# Fitting a minibinder to ribosomal RNA large subunit methyltransferase H

A surface that mixes oily and charged side chains asks two things of a partner: to cover the nonpolar groups, and to leave the polar ones with water or another hydrogen-bonding neighbour. This site on an alphaproteobacterial ribosomal RNA large subunit methyltransferase H posed that problem to a 75-residue minibinder. All structures and outcomes described here were computed, and none was measured in an experiment.

Target sequence: MQVTLLTVGRLKNGPEKQLIDTYVKRCPWPVSIHEVEEKRPIKGVERMAREGDLLQKALKDHGGAAPYIIALDERGKTMRSPDFAKLIEKRQDAGTANLVFLIGGADGYAPDIKQQAHSLLSLGEMTWPHMMARVLICEQLYRASCILAGHPYHKD

Starting binder: SEYSDELMTEEEMELFNKLLPKFLEARAMGDPEFFLKLYKGEEGKQFQALMRKYFGYAISEEAAEAWARRHRHHH

This is the structural model for those sequences.
């Protein structure tokens, strides 16, 4: 199984990328991250629609034939780390070739791309800086791998 | 578009890697008093400092208190 993150927004070199590189390197799954960005200074509903089109294209280009798609959304399910690890294990056992995480822009998702998701995941009601979402997913993937392997990183 | 290009030290990285999962898990447990106690404690203040320094934002303790009050009645 490989893991693919399709994310709105580009990261510079900085502390977010420093953390992501650390967690991805430690994961037993290949993790790839594909960033999309609307470079024109459009706003609101128009930006959301364009970002949706970019995510649709990224999903077509990098999702493979039968991806399992999880969209990060504040109204989605909040999971404890062991439950997230069970989700990952279930996808592996089901023969999922590509586990895809969608991370939308600051304004959220266009409806069409969100409707393609098999499930919605929330990082809770606590407001995170937008660029932290991908850091949090990468940390949780590493933590899930440790839970499944019995590694001491996850003690609780 | 990024607020900070400054990298964390090895010590700060180690601390952040220890603290981030604690707060994510405490949030997910649905026990607002446990989360609030952790967030207002020494580790919570360290986490808040790292978030402000490197990521430009940390939830205030007042906002965490308001969140905890809202969730005492939700189960």
């Amino acid at each position: 199984m490989q893991v693919t993150l399709l994310t709105v927004g580009r990261l510079k070199n900085g502390p977010e990328k420093q953390l992501i590189d650390t967690y991805v390197k430690r994961c037993p799954w290949p993790v790839s991250i594909h960033e999309v960005e609307e470079k024109r200074p459009i706003k609101g509903v128009e930006r959301m629609a364009r970002e949706g089109d970019l995510l649709q294209k990224a999903l077509k280009d990098h999702g493979g034939a039968a991806p399992y798609i999880i969209a990060l959304d504040e109204r989605g399910k909040t999971m404890r780390s062991p439950d997230f690890a069970k989700l990952i294990e279930k996808r592996q056992d089901a023969g999922t070739a590509n586990l895809v995480f969608l991370i939308g822009g600051a304004d959220g998702y266009a409806p069409d791309i969100k409707q393609q998701a098999h499930s919605l995941l929330s990082l809770g009601e606590m407001t995170w800086p937008h660029m932290m979402a991908r850091v949090l997913i990468c940390e949780q993937l590493y933590r899930a791998s440790c839970i499944l392997a019995g590694h001491p990183y996850h003690k609780d | 578009s990024e607020y900070s290009d400054e990298l964390m030290t090895e010590e700060e990285m180690e601390l952040f890697n220890k603290l981030l999962p604690k707060f994510l898990e405490a949030r997910a447990m649905g026990d607002p008093e446990f989360f609030l106690k952790l967030y207002k404690g020494e580790e919570g203040k360290q986490f808040q400092a790292l978030m402000r320094k490197y990521f430009g934002y940390a939830i205030s303790e007042e906002a965490a208190e308001a969140w905890a009050r809202r969730h005492r009645h939700h189960h």

In the starting model, binder helix 1 lay across target L19, W128, M132 and L136 and reached the charged E139, R143 and R80. Binder helix 3 covered target P15, W128 and P129. Each step made one or more swaps in the parent, the best binder so far, and was judged against it.

## Helix 1 and the positions around it

The first step swapped A to R at position 28 and I to H at position 59, and came out far behind in the prediction. Binder A28, in helix 1, had rested against target R80, and the binder's loop residue I59 against target M126. The variant could not be placed reliably. Repulsion between arginines was a plausible cause, but could not be separated from the loss of isoleucine.

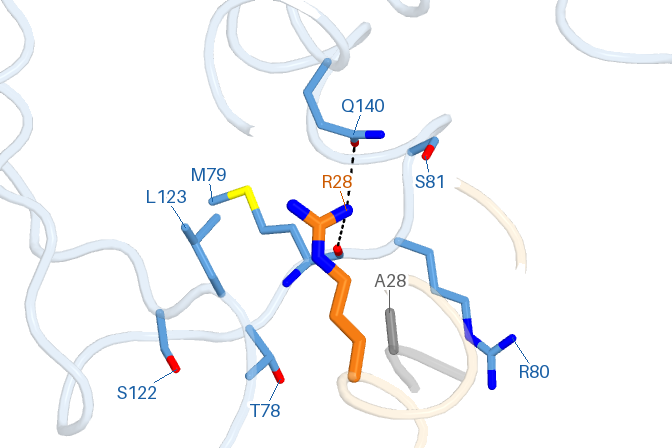
A to R at position 28, with the old side chain gray, the new one orange and target residues, including R80, S81 and Q140, blue. The close-ups each come from a single predicted structure, whose polar contacts are dashed; the text follows the consensus of the predictions, so the two can differ.

Swapping M to I at position 13 left the prediction about level. In helix 1, the methionine had reached target Q18, L19 and T22, whereas the shorter, branched isoleucine met only Q18. The extra reach apparently mattered little, and the parent stayed.

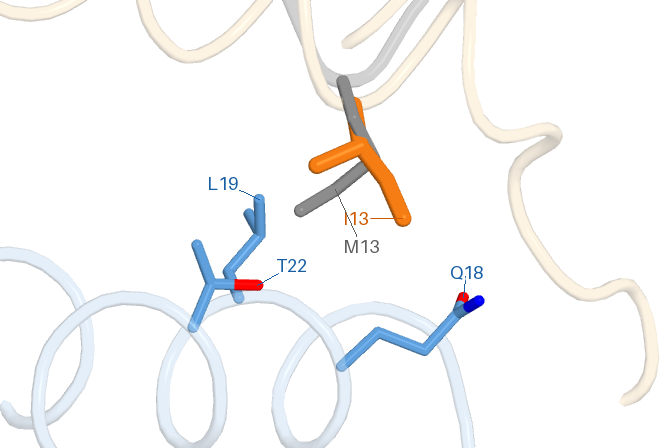
M to I at position 13, beside target Q18, L19 and T22.

Next came M to Y at position 13, F to V at position 47 and H to Y at position 71, which together fell behind. Binder F47, in helix 3, had leaned on target W128, and binder H71, in helix 4, had hydrogen-bonded to target E125. With no dependable model of the new complex, lost aromatic packing, a disturbed hydrogen bond and crowding at position 13 all remained possible.

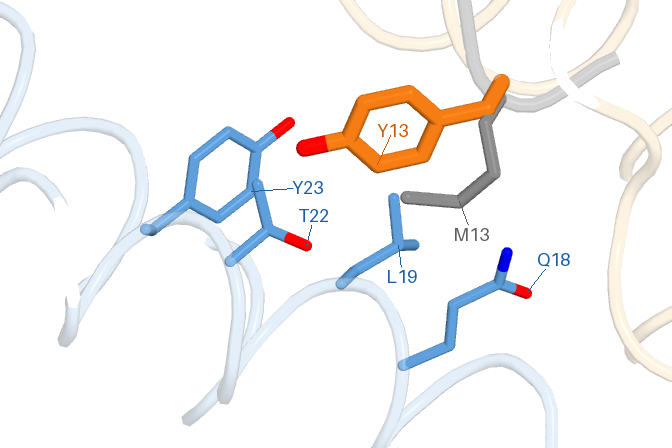
M to Y at position 13, near target Q18, L19, T22 and Y23.

M to Q at position 29 made no appreciable difference and was not kept. This helix 1 methionine had only grazed target R80. Glutamine settled against it, but the added contact brought no predicted benefit.

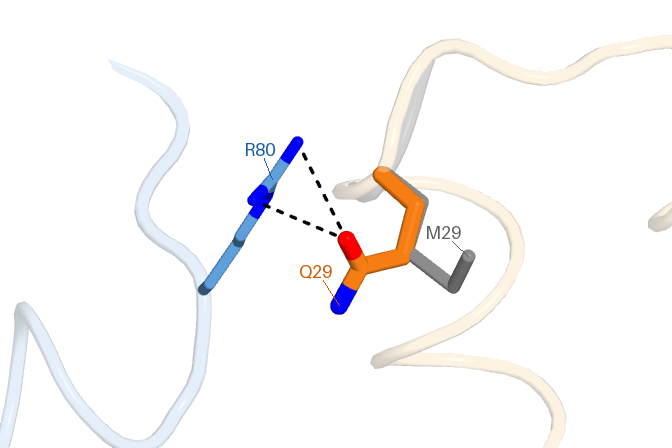
M to Q at position 29, next to target R80.

## Helix 3 at target P15

With Y to R at position 54, the design came out behind. The tyrosine had covered target P15, a favourable pairing of an aromatic face with a proline ring. The arginine variant had no trustworthy placement, suggesting that a flexible, charged side chain was a poor substitute at this nonpolar spot.

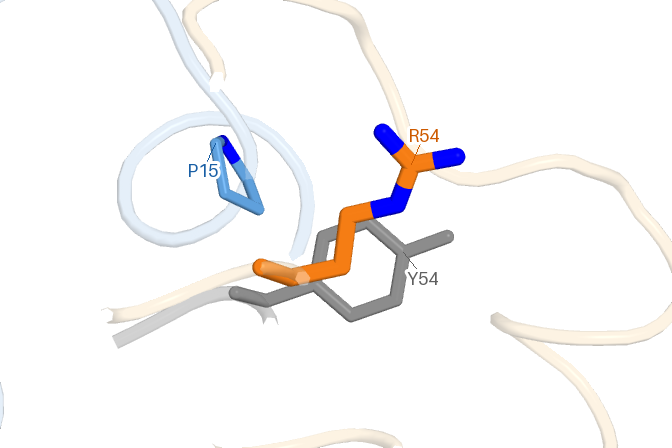
Y to R at position 54, beside target P15.

## The target loops around M126 and R80

A step combining R to N at position 27 with I to P at position 59 drew level with the parent. Binder R27, in helix 1, had lain against target M126. Asparagine kept that contact, touched target G124 and hydrogen-bonded to the backbone of L123, E125 and M126. The new proline still met M126, while binder M8 left target P15. New hydrogen bonds may only have repaid the cost of displacing water. Neither swap was retained.

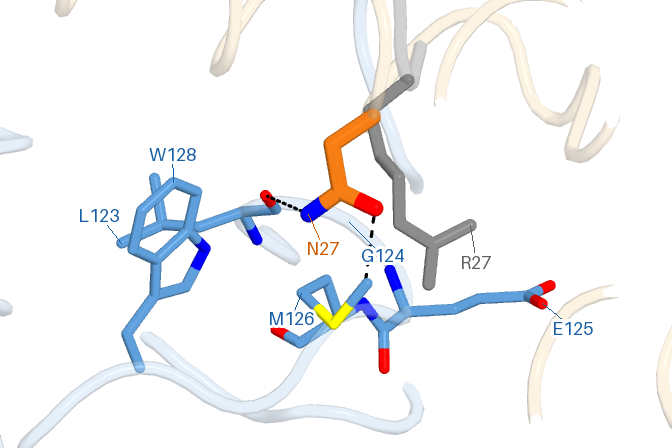
R to N at position 27, along target L123 to M126 and W128.

Swapping D to L at position 5, E to L at position 25 and M to H at position 51 put the design far behind, without a credible binding geometry. The binder's loop residue D5 had been marginal to the interface. Binder E25, however, had touched target R80 and hydrogen-bonded to S81, and binder M51 had nestled among target W128, P129 and M132. Removing a polar partner and adding polarity to an oily patch could each have hurt.

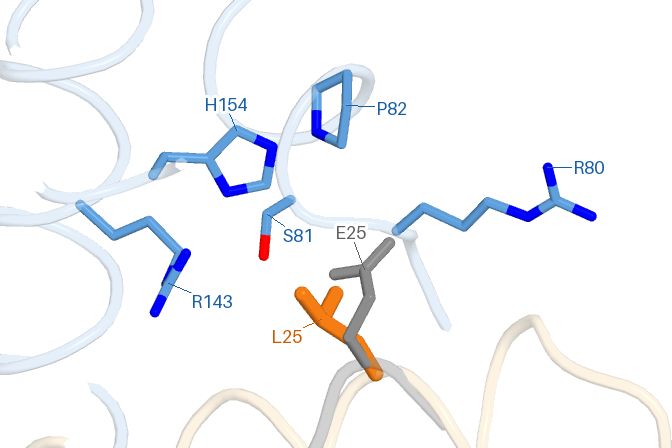
E to L at position 25, with the variant laid onto the parent's pose near target R80, S81 and R143.

P to A at position 21, together with R to Q at position 27, came out ahead and gave a new parent. Binder P21 had pressed on target E139 and R143. Alanine instead met target Y153 and made a backbone hydrogen bond with R143. Binder Q27 only skimmed target L123, G124 and M126. Proline lacks the amide hydrogen that a regular helix uses, so its removal may have eased helix 1, although this step isolated neither swap.

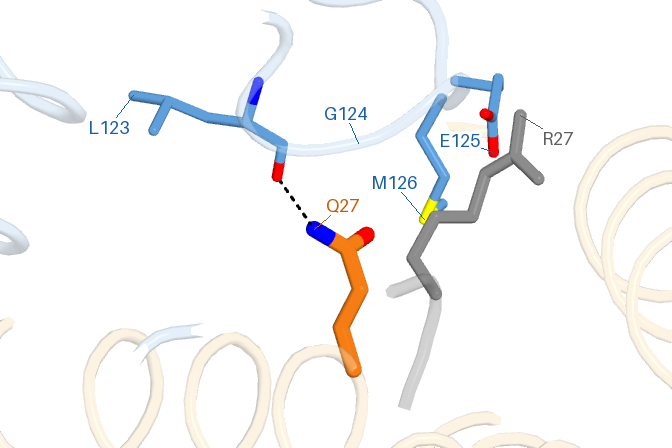
R to Q at position 27, facing target L123, G124, E125 and M126.

## The target helix from P15 to R26

The single swap of N to M at position 17 came out far ahead in the prediction and was carried forward. Binder N17, in helix 1, had hydrogen-bonded to target Y23 in the starting model, but in the current parent it merely brushed L19, T22 and Y23. Methionine packed against all of them. Its long, flexible, nonpolar side chain probably filled a space that the short amide had left poorly covered.

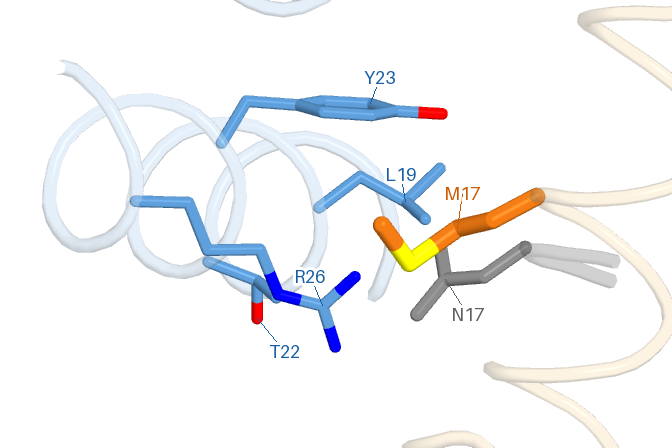
N to M at position 17, among target L19, T22, Y23 and R26.

The following step swapped L to P at position 7, M to I at position 13 and Y to S at position 57. It finished ahead, and all three were kept. Yet each position lost contact: the loop residue at 7 withdrew from target G14 and largely from Q18, position 13 kept only Q18, and the loop residue at 57 nearly left target P129. Binder L20 gained target M132, while binder A21 lost its hydrogen bond. These contacts did not readily explain the gain.

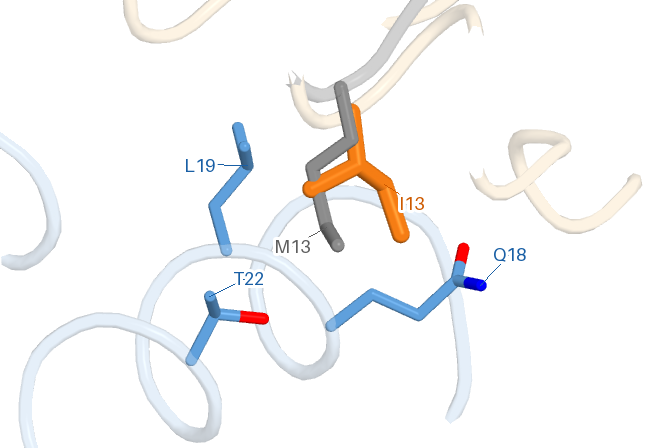
M to I at position 13, shown with target Q18, L19 and T22.

M to A at position 17, M to R at position 29 and W to L at position 67 landed far behind. Alanine retained target Y23 but could not reach L19 or T22. Binder R29 scarcely met target R80, and binder L67, in helix 4, kept the tryptophan's contacts with target E125 and M126. Binder L20 and A21 also lost target M132 and Y153, respectively. Given the earlier single swap, position 17 was the likeliest cause, though not a proven one.

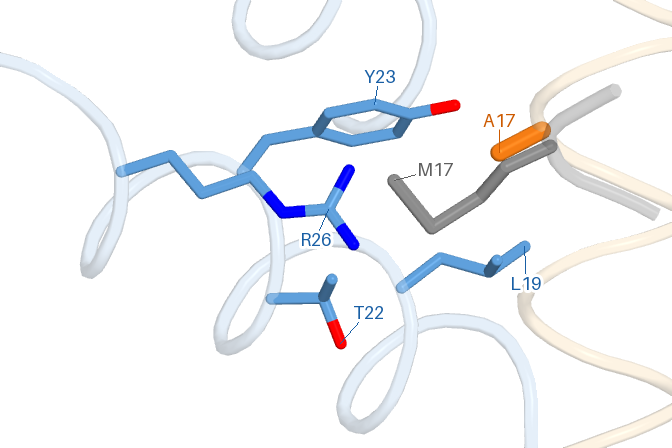
M to A at position 17, opposite target L19, T22, Y23 and R26.

The prediction hardly moved after Y to F at position 3, Y to F at position 54 and R to H at position 72, so the parent stood. Binder F3, in a loop, still covered target M131, and binder F54 still covered target P15, suggesting that neither hydroxyl was needed. Position 72, in helix 4, had no consistent target contact in either form.

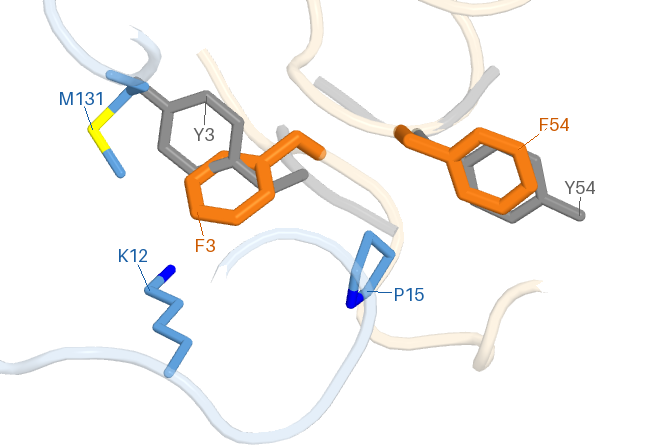
Y to F at positions 3 and 54, with target K12, P15 and M131.

## The patch around target W128 and M132, and its rim

Swaps of A to V at position 21, L to E at position 24 and F to Y at position 55 came out far behind. Binder L24, in helix 1, had packed against target W128, L136 and E139. Glutamate hydrogen-bonded to target Q140 and formed a salt bridge with R143, but sat near the like charge of E139, and binder E25 lost its own bridge to R143. Binder V21 kept target Y153, while binder Y55 traded target P15 for M131. Charge in place of nonpolar packing was a reasonable suspect, though untested alone.

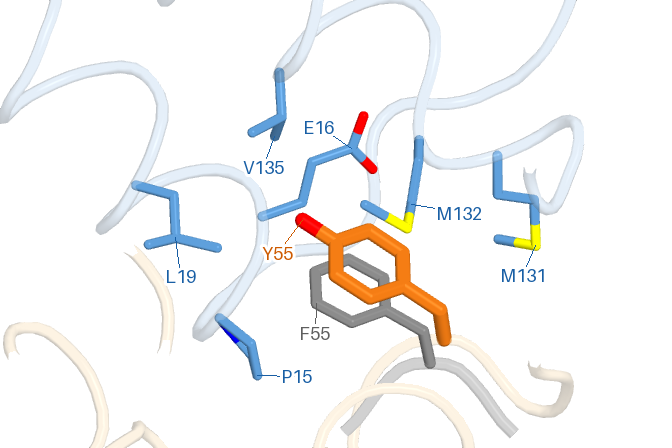
F to Y at position 55, amid target P15, E16, L19, M131 and M132.

Pairing M to Y at position 29 with F to Y at position 47 left the design behind its parent. Binder Y29 gained contact with target R80, but binder Y47 almost lost target W128, as binder I59 did outright. Among other shifts, binder Q27 lost a hydrogen bond to the backbone of target L123. An added hydroxyl may have unsettled the packing around the tryptophan, although either swap could have contributed.

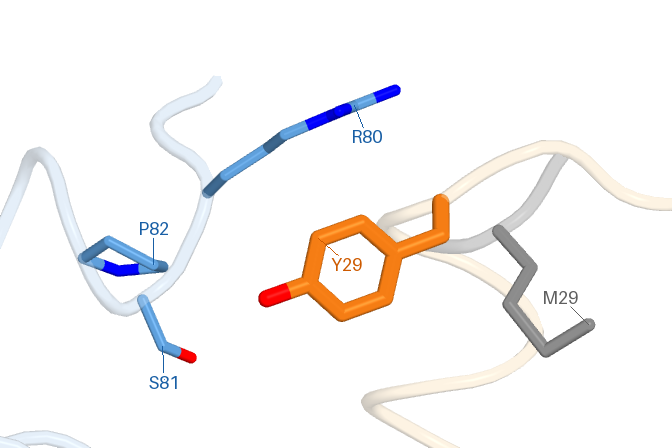
M to Y at position 29, near target R80, S81 and P82.

Y to I at position 54 and S to V at position 57 produced a near tie and were not adopted. Binder I54 added target E16 and L19 to the existing P15 contact, and binder V57 settled on target P129 and M131. Meanwhile binder M8, F16 and L20 each gave up some nonpolar contact, so gains and losses may have cancelled. Position 54 did not appear to require a ring.

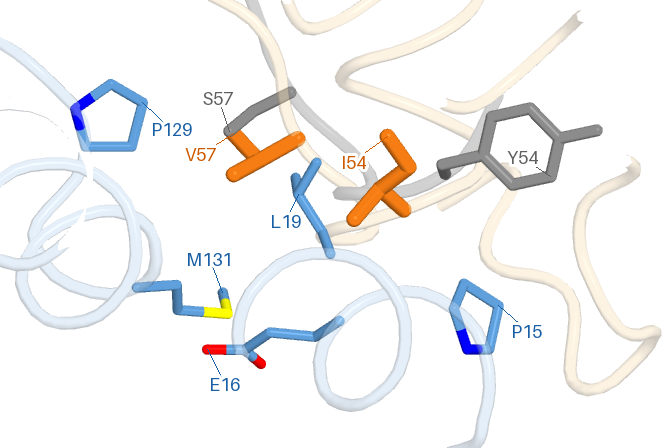
Y to I at position 54 and S to V at position 57, with target P15, E16, L19, P129 and M131.

After A to P at position 21 and M to Q at position 29, the prediction placed the variant behind. Proline moved from target Y153 back to E139 and R143, while glutamine only grazed target R80. Polar contacts appeared elsewhere, but binder L20, L24 and I59 each lost some packing. Since the glutamine alone had been neutral in an earlier parent, the helical proline was the more probable liability.

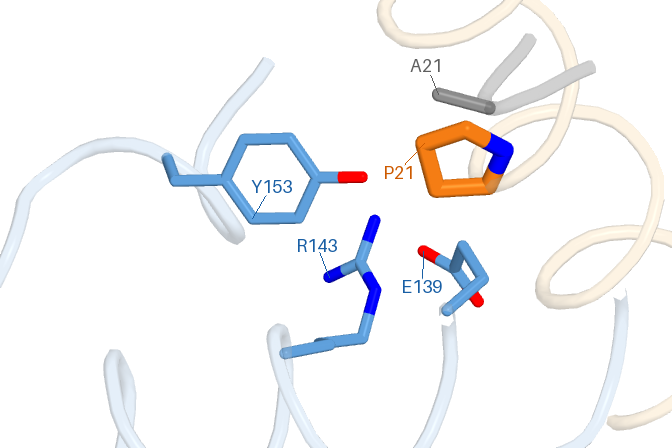
A to P at position 21, beside target E139, R143 and Y153.

F to K at position 16 with L to A at position 20 came out far behind. In helix 1, binder F16 had covered target L19 and M132, and binder L20 had spanned target W128, M132, L136 and E139. No reliable complex emerged for the variant. Adding charge and removing bulk together presumably undermined the nonpolar centre of the interface.

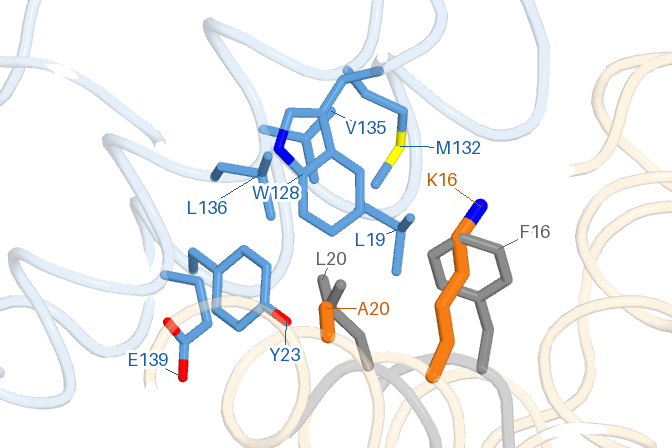
F to K at position 16 and L to A at position 20, over target L19, W128, M132 and L136.

## What the site asked of a binder

The best design came out far ahead of the start in the prediction, with a confidently modelled interface. It carried L to P at position 7, M to I at position 13, N to M at position 17, P to A at position 21, R to Q at position 27 and Y to S at position 57.

Final binder: SEYSDEPMTEEEIELFMKLLAKFLEAQAMGDPEFFLKLYKGEEGKQFQALMRKYFGSAISEEAAEAWARRHRHHH

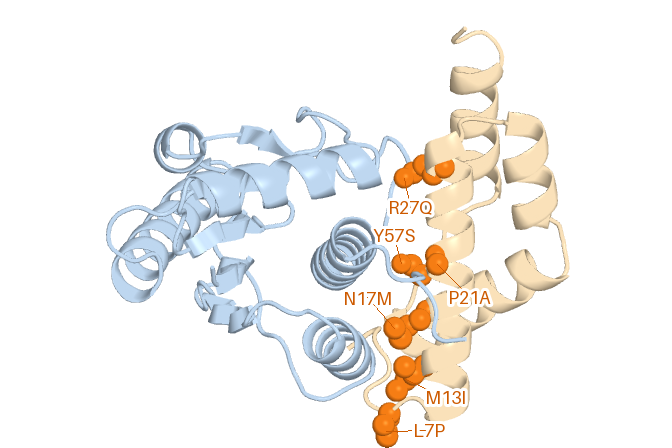
The whole final complex, with the target pale blue, the binder pale orange and side chains that differ from the start as orange spheres.

The predictions favoured a continuous nonpolar face on helix 1, with binder F16, M17, L20 and L24 covering target L19, Y23, W128, M132 and L136. The clearest single preference was for methionine over asparagine at position 17, and alanine appeared preferable to proline at 21. Binder F47, M51 and F55 extended the nonpolar cover, while position 54 accepted aromatic or aliphatic side chains. At the rim, binder E14, E25 and R70 formed modelled salt bridges with target R26, R143 and E125, respectively.

The predictions disfavoured arginine at position 54. Less certainly, because those swaps came in groups, they argued against charge at 16, 24 or 28, smaller side chains at 17, 20 or 47, added polarity at 47 or 51, and losing the glutamate at 25. Extra contacts alone did not ensure a gain. The favoured binder filled the nonpolar centre closely and kept complementary charges at its edge.